Designing a nanobody against a Vibrio DUF3630 family protein

Target, the DUF3630 family protein: MTSPCIVTMDLHRYLAEQERLDSVLDALDSITKEVTEDLLHYNEVRIGSQRWAFDDVLSVAFETEEFCDICKALAQSTTEPERFLAQRTRYQYMIEAAAEALASTLAERIFHLRKHGGYYHD

Starting nanobody, numbered sequentially along the chain: QVQLVETGGGLVQPGGSLRLSCTASGFTFRGKPMNWVRQAPGKGLEWLSGISGFGTFKYYADSVKGRFTISRDNAKNTLYLQMNSLQPDDTAVYFCAKNVFWDPNGRVEEGPGAYWGQGTQVTVSS

Computed backbone of the complex, before any changes:
């Protein structure tokens, strides 16, 4: 006899697990957005005794050759408004991407600390 | 290995709307900045919109600002472009792209590992 109830229970369990994973990713993305805004507003982000600030955002950005090239182009275009505005847009794009990338690594630490600290003893 | 599959194109009348989707596989989509670009017949690639890896920041070319909305769902590895108030000049093949940049004139510049899919045709005609 086929077991459609067993197949239905297995599918239900699978869909419930997918929904749980989606909820975790949504939480991480939400924390990432909040931390990103803190870093770009020059606020410190602290986790225990560790801290991160905008200088850490710059360190992340300088890991790429593209950011270095943009900074050089900005320095060369300070007297030409159209060229300066062109490079400023790319600069801002890369700073925002770097801030978000850093924030995402911090969000994972914050999420894990909340998850383990809050649920481990309850 | 890397795959970007664009869907949702079609024929629409002027003033109409379409929603494009792009499903990503073969790389870590969450956290990767993504872009929409298009190519009209006989023309080069034009950058339209970009979104940061977690969706905090969204960017638009002047030609589509106010009409197009970019979004992403990292849990589903999917990028979206909502296109409203479509006009015949919007007729093109639309691509989602990774590792691209743009200049102030909307021309696409490739970064290391630049990739885009096969595209989806959007035709705006009465």

All structures and binding effects here are computed predictions, not experimental measurements.

1. Problem: What happens with asparagine in place of Gly53 and isoleucine in place of Trp102 in the binder? The glycine backbone hydrogen-bonds to target Glu100, and the tryptophan rests against target Tyr93. Solution: The pair is predicted to weaken binding greatly. No reliable bound arrangement emerges, so neither edit can be singled out.

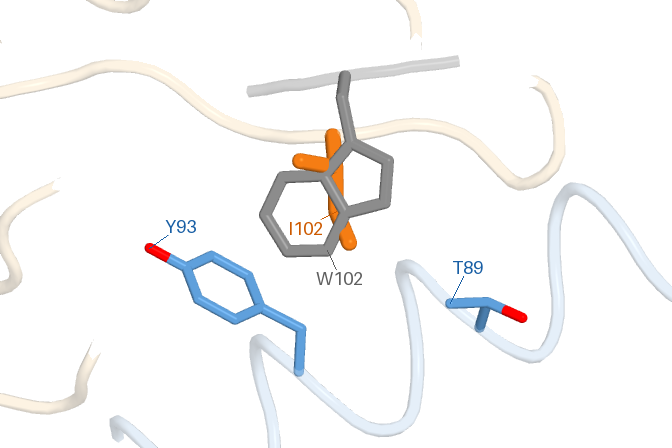
Isoleucine (orange) in place of binder Trp102 (gray), overlaid on the earlier pose, with target Thr89 and Tyr93 (blue). In every panel, a dashed line is a polar contact in that particular model; only those that persist from model to model count as bonds in the text.

2. Problem: How does the starting binder fare with isoleucine in place of Pro33, tyrosine in place of Trp102 and serine in place of Gly111? Pro33 grazes target Tyr93, Trp102 lies against it, and Gly111 has no lasting contact. Solution: The modelled interaction gets much weaker, and the binder's placement becomes uncertain. Keeping position 102 aromatic is not enough in this combination.

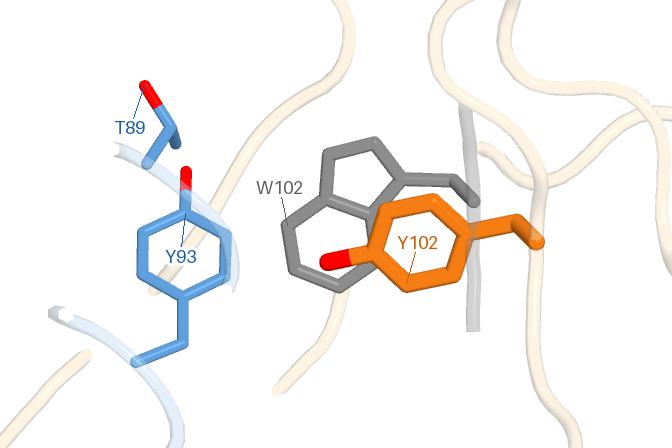
Tyrosine in place of binder Trp102, with target Thr89 and Tyr93.

3. Problem: What about arginine in place of Ser52, tyrosine in place of Pro104 and histidine in place of Pro112? Binder Ser52 hydrogen-bonds to target Glu100, Pro104 touches target Ala86, and Pro112 has no regular partner. Solution: These edits are computed to be highly unfavorable, leaving no dependable complex. Arginine may be too large for the serine's space, though the other edits could also contribute.

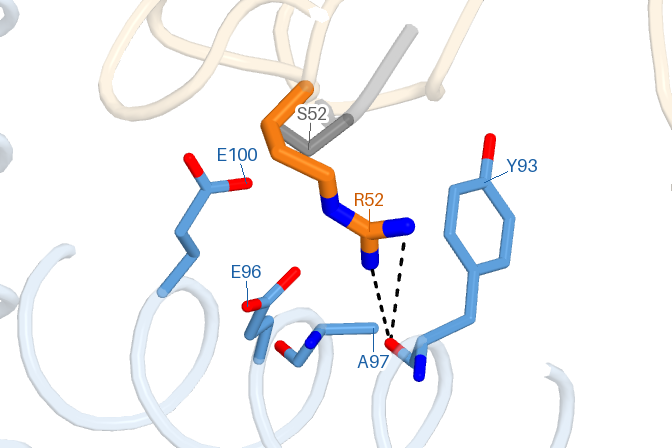
Arginine in place of binder Ser52, with target Tyr93, Glu96, Ala97 and Glu100.

4. Problem: Binder Phe101, in the CDR3 loop, lies against target Arg90 and Tyr93. What does glutamate in place of Phe101 do? Solution: It is predicted to strengthen binding, and this design becomes the running best. The glutamate makes no persistent contact, and binder Glu109 loses its salt bridge to target Arg90, while binder Thr56 gains packing against target Glu100. These contacts do not readily explain the gain.

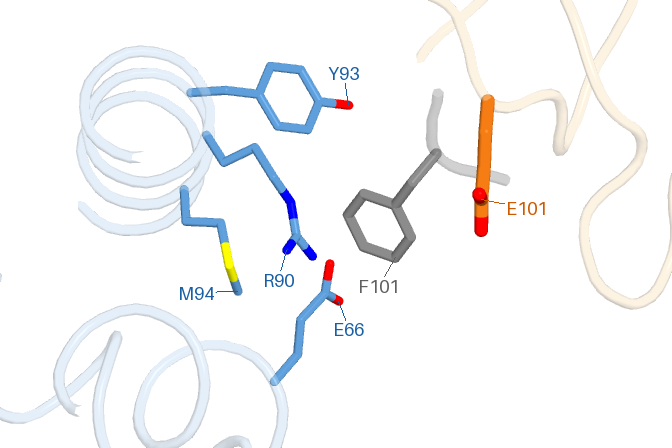
Glutamate in place of binder Phe101, with target Glu66, Arg90, Tyr93 and Met94.

5. Problem: With binder Glu101 retained, what follows from tyrosine in place of Ser52, asparagine in place of Gly55 and asparagine in place of Tyr59? Ser52 hydrogen-bonds to target Glu100, Gly55 brushes target Lys33 and Glu100, and Tyr59 meets target Tyr93 and hydrogen-bonds to target Glu96. Solution: The edits are predicted to destabilize the complex severely. No trustworthy pose remains, perhaps because the CDR2 loop loses its bonds to both glutamates.

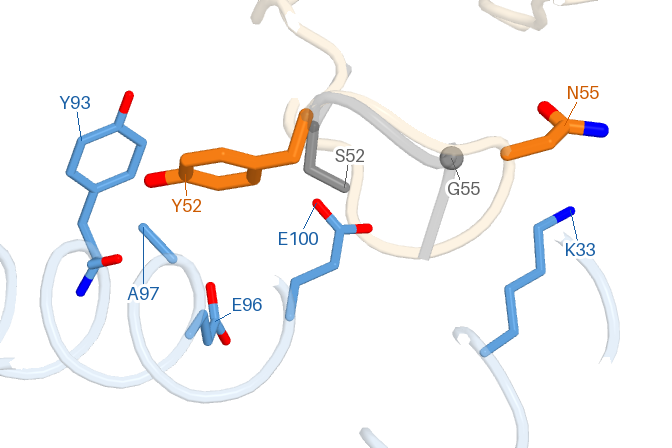
Tyrosine in place of binder Ser52 and asparagine in place of Gly55, overlaid on the earlier pose, with target Lys33, Tyr93, Glu96 and Glu100.

6. Problem: What comes of tyrosine in place of Phe54, arginine in place of Gly55 and aspartate in place of Thr56? Binder Phe54 and Thr56 both touch and hydrogen-bond to target Glu100, which Gly55 only skims. Phe54 also meets target Thr32 and Ser104, and Thr56 meets target Lys33 and Thr36. Solution: This round is predicted to be strongly deleterious, with no clear binding geometry. One plausible cause is repulsion between the aspartate and target Glu100.

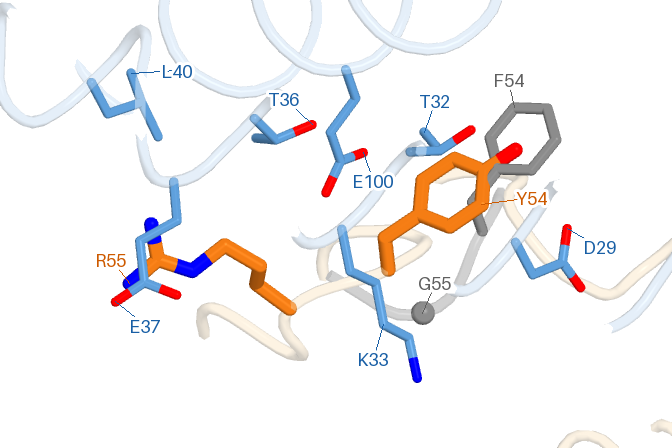
Tyrosine in place of binder Phe54 and arginine in place of Gly55, with target Thr32, Lys33, Thr36 and Glu100.

7. Problem: What does asparagine in place of Tyr59 do alone, where the binder's ring touches target Tyr93 and its hydroxyl reaches target Glu96? Solution: Predicted binding weakens sharply, and the binder cannot be placed reliably. Asparagine can hydrogen-bond, but it probably lacks the reach and packing surface needed here.

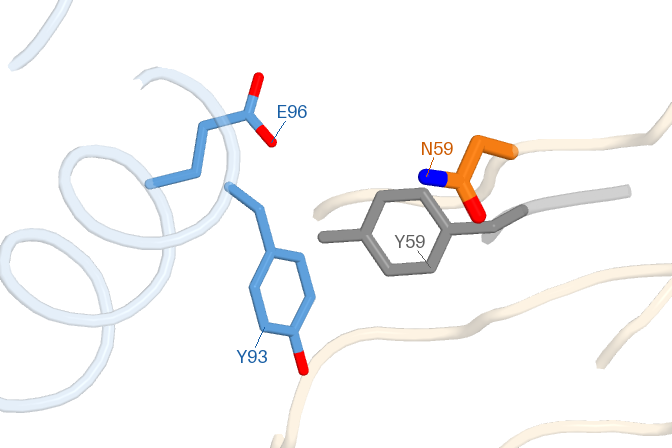
Asparagine in place of binder Tyr59, with target Tyr93 and Glu96.

8. Problem: And lysine in place of Tyr59, facing the same two target residues? Solution: The modelled interaction gets weaker than in the running best. Lysine still lies against target Tyr93, but the hydrogen bond to target Glu96 disappears, and binder Thr56 loses contact with target Lys33. A long side chain seems to replace some of the ring's packing, yet opposite charges do not guarantee a salt bridge.

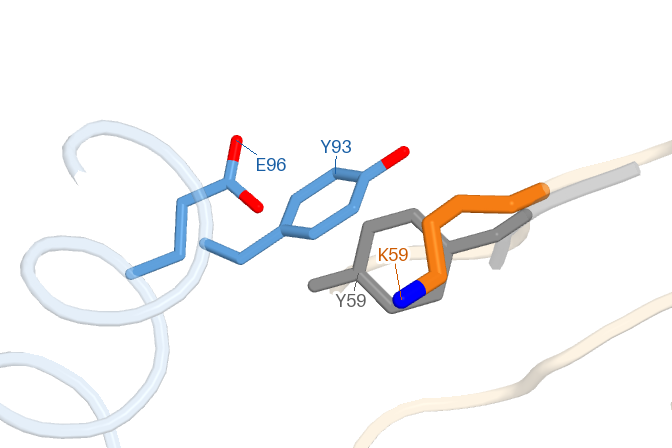
Lysine in place of binder Tyr59, with target Tyr93 and Glu96.

9. Problem: Binder Phe57 nestles against target Thr36, Leu40 and Glu96. How does asparagine in place of Phe57 fare? Solution: It is computed to be very unfavorable, and no credible pose results. The ring spans two target helices, and a small polar amide probably cannot cover that partly hydrophobic surface.

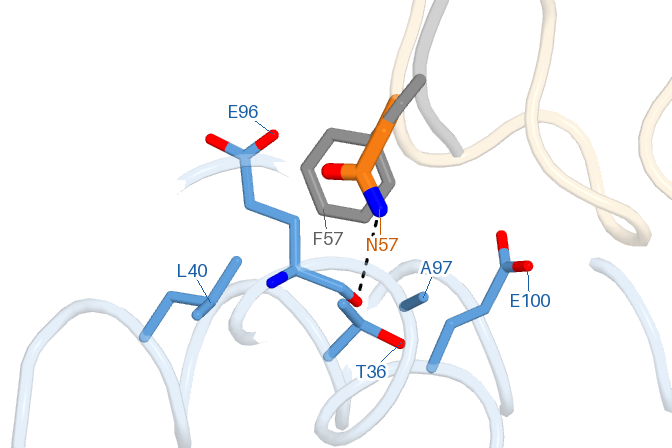
Asparagine in place of binder Phe57, with target Thr36, Leu40 and Glu96.

10. Problem: What is the effect of tyrosine in place of Phe54, phenylalanine in place of Glu101 and asparagine in place of Gly106? Binder Phe54 touches target Thr32, Glu100 and Ser104, while the other two have no stable contacts. Solution: The combination is predicted to be beneficial and becomes the running best, undoing round 4. Tyr54 keeps that packing and the backbone hydrogen bond to target Glu100, Phe101 regains target Arg90 and Tyr93, and Asn106 finds no lasting partner. Binder Ala75 loses contact with target Leu25. The restored packing might help, but removing it was also favorable, so no single edit earns the credit.

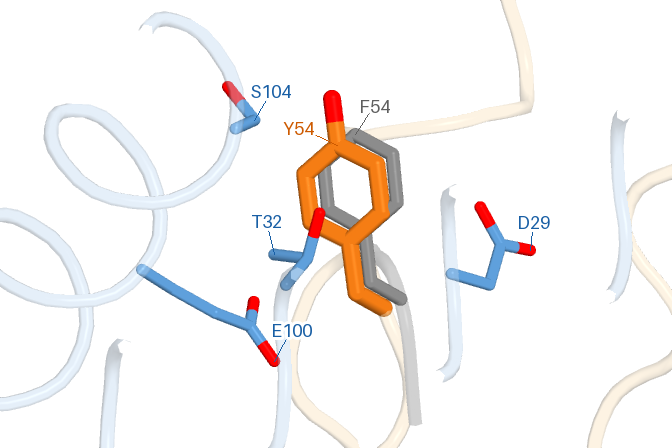
Tyrosine in place of binder Phe54, with target Asp29, Thr32, Glu100 and Ser104.

11. Problem: How does this binder respond to tyrosine in place of Gly53, whose backbone hydrogen-bonds to target Glu100? Solution: The edit is predicted to destabilize the complex greatly, leaving its arrangement unresolved. The loop probably approaches the target too closely to admit a ring, or needs a backbone shape that favors glycine.

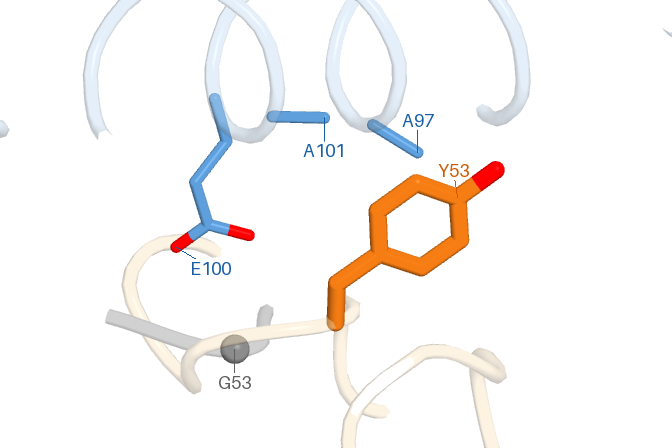
Tyrosine in place of binder Gly53, with target Ala97, Glu100 and Ala101.

12. Problem: Binder Pro104 sits against target Ala86. What happens with tryptophan in place of Pro104? Solution: The modelled interaction gets far weaker. Yet tryptophan touches target Arg83 as well as Ala86, and binder Phe101 adds contacts with target Glu66 and Met94. The contacts do not explain the loss; proline's rigidity may help shape CDR3.

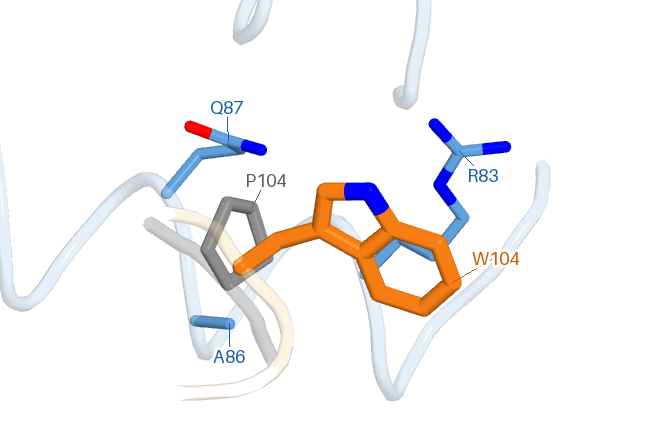
Tryptophan in place of binder Pro104, with the earlier binder overlaid on the new pose, beside target Arg83, Ala86 and Gln87.

13. Problem: What about tyrosine in place of Arg30, tyrosine in place of Thr56 and phenylalanine in place of Pro104? Binder Arg30 touches target Leu25 and forms a salt bridge with target Asp29. Thr56 hydrogen-bonds to target Glu100 and meets target Lys33 and Thr36, while Pro104 meets target Ala86. Solution: Together they are predicted to be highly deleterious, with no convincing bound pose. Lost polar bonds, crowding and loss of the proline could each contribute.

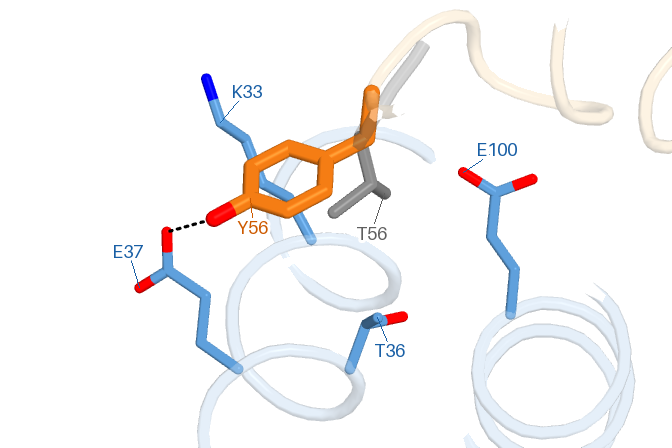
Tyrosine in place of binder Thr56, with target Lys33, Thr36, Glu37 and Glu100.

14. Problem: What does leucine in place of Tyr54 do, where the binder's ring covers target Thr32, Glu100 and Ser104? Solution: It is predicted to weaken binding. Leucine trades target Ser104 for Asp29, and the binder shifts. Binder Thr56 loses its hydrogen bonds to target Glu100 and its contact with target Thr36, while Tyr59 reaches target Gln92 and Phe101 reaches target Glu66 and Ile70. A ring at position 54, whether phenylalanine or tyrosine, appears to keep CDR2 aligned.

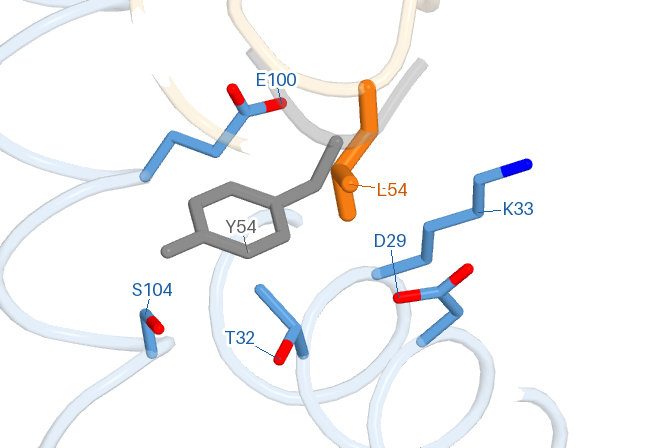
Leucine in place of binder Tyr54, with target Asp29, Thr32, Glu100 and Ser104.

15. Problem: Binder Lys32, in CDR1, and Lys58, in CDR2, make no sustained contact with the target. What follows from asparagine in place of Lys32 and threonine in place of Lys58? Solution: The pair is predicted to stabilize the complex, and both edits join the running best. Neither new residue engages the target steadily, so contacts offer no explanation, though an indirect effect on loop shape is possible.

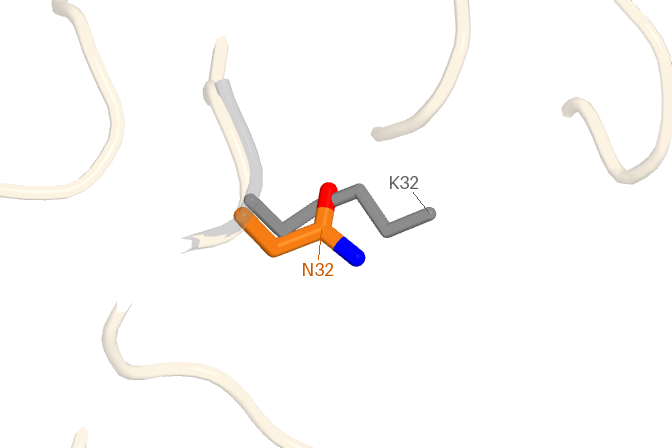
Asparagine in place of binder Lys32, with no target residue near enough to draw.

16. Problem: How does the running best fare with alanine in place of Gly55, leucine in place of Phe57 and arginine in place of Tyr59? The glycine backbone hydrogen-bonds to target Glu100, Phe57 touches target Thr36, Leu40 and Glu96, and Tyr59 engages target Tyr93 and Glu96. Solution: The set is computed to be strongly unfavorable, and no reliable placement is found. Losing both rings is a likely cause, in keeping with rounds 7 to 9.

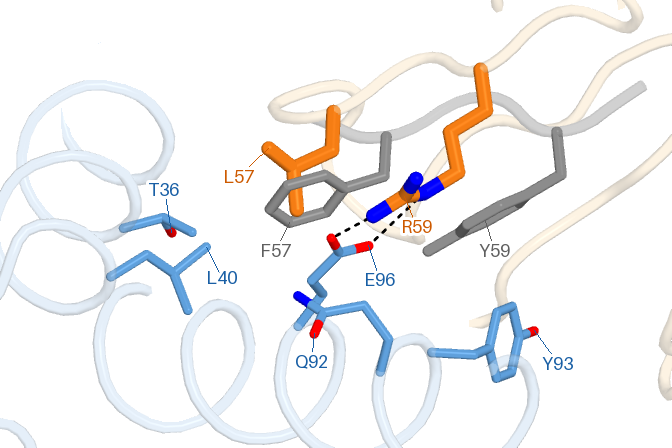
Leucine in place of binder Phe57 and arginine in place of Tyr59, with target Thr36, Leu40, Tyr93 and Glu96.

The overall best design comes from round 15 and is predicted to bind much more strongly than the start. It carries asparagine in place of Lys32, tyrosine in place of Phe54, threonine in place of Lys58 and asparagine in place of Gly106.

Final sequence: QVQLVETGGGLVQPGGSLRLSCTASGFTFRGNPMNWVRQAPGKGLEWLSGISGYGTFTYYADSVKGRFTISRDNAKNTLYLQMNSLQPDDTAVYFCAKNVFWDPNNRVEEGPGAYWGQGTQVTVSS

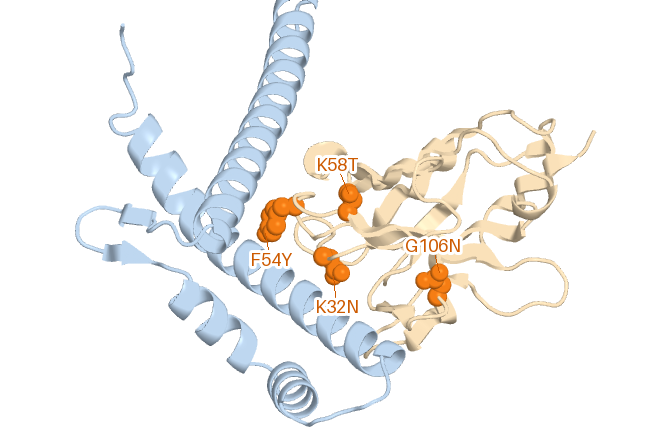
The final complex, with the target pale blue, the binder pale orange and side chains that differ from the start as orange spheres.

The predictions favor a binder whose CDR2 surrounds target Glu100 with hydrogen bonds, using small side chains at Ser52 and Thr56 and the backbone of residues 53 to 56. They favor glycine at 53 and aromatic rings around this core: Tyr54 against target Thr32 and Ser104, Phe57 against target Thr36 and Leu40, and Tyr59 against target Tyr93 with a hydrogen bond to target Glu96.

In CDR3, proline is preferred to tryptophan at 104, beside target Ala86, while position 101 accepts either phenylalanine or glutamate. The best design also keeps Trp102 against target Tyr93 and Arg30 paired with target Asp29, although neither is edited alone. The predictions argue against bulk at binder positions 53 and 104, against giving up the CDR2 rings, and against assuming that extra contacts mean a better design.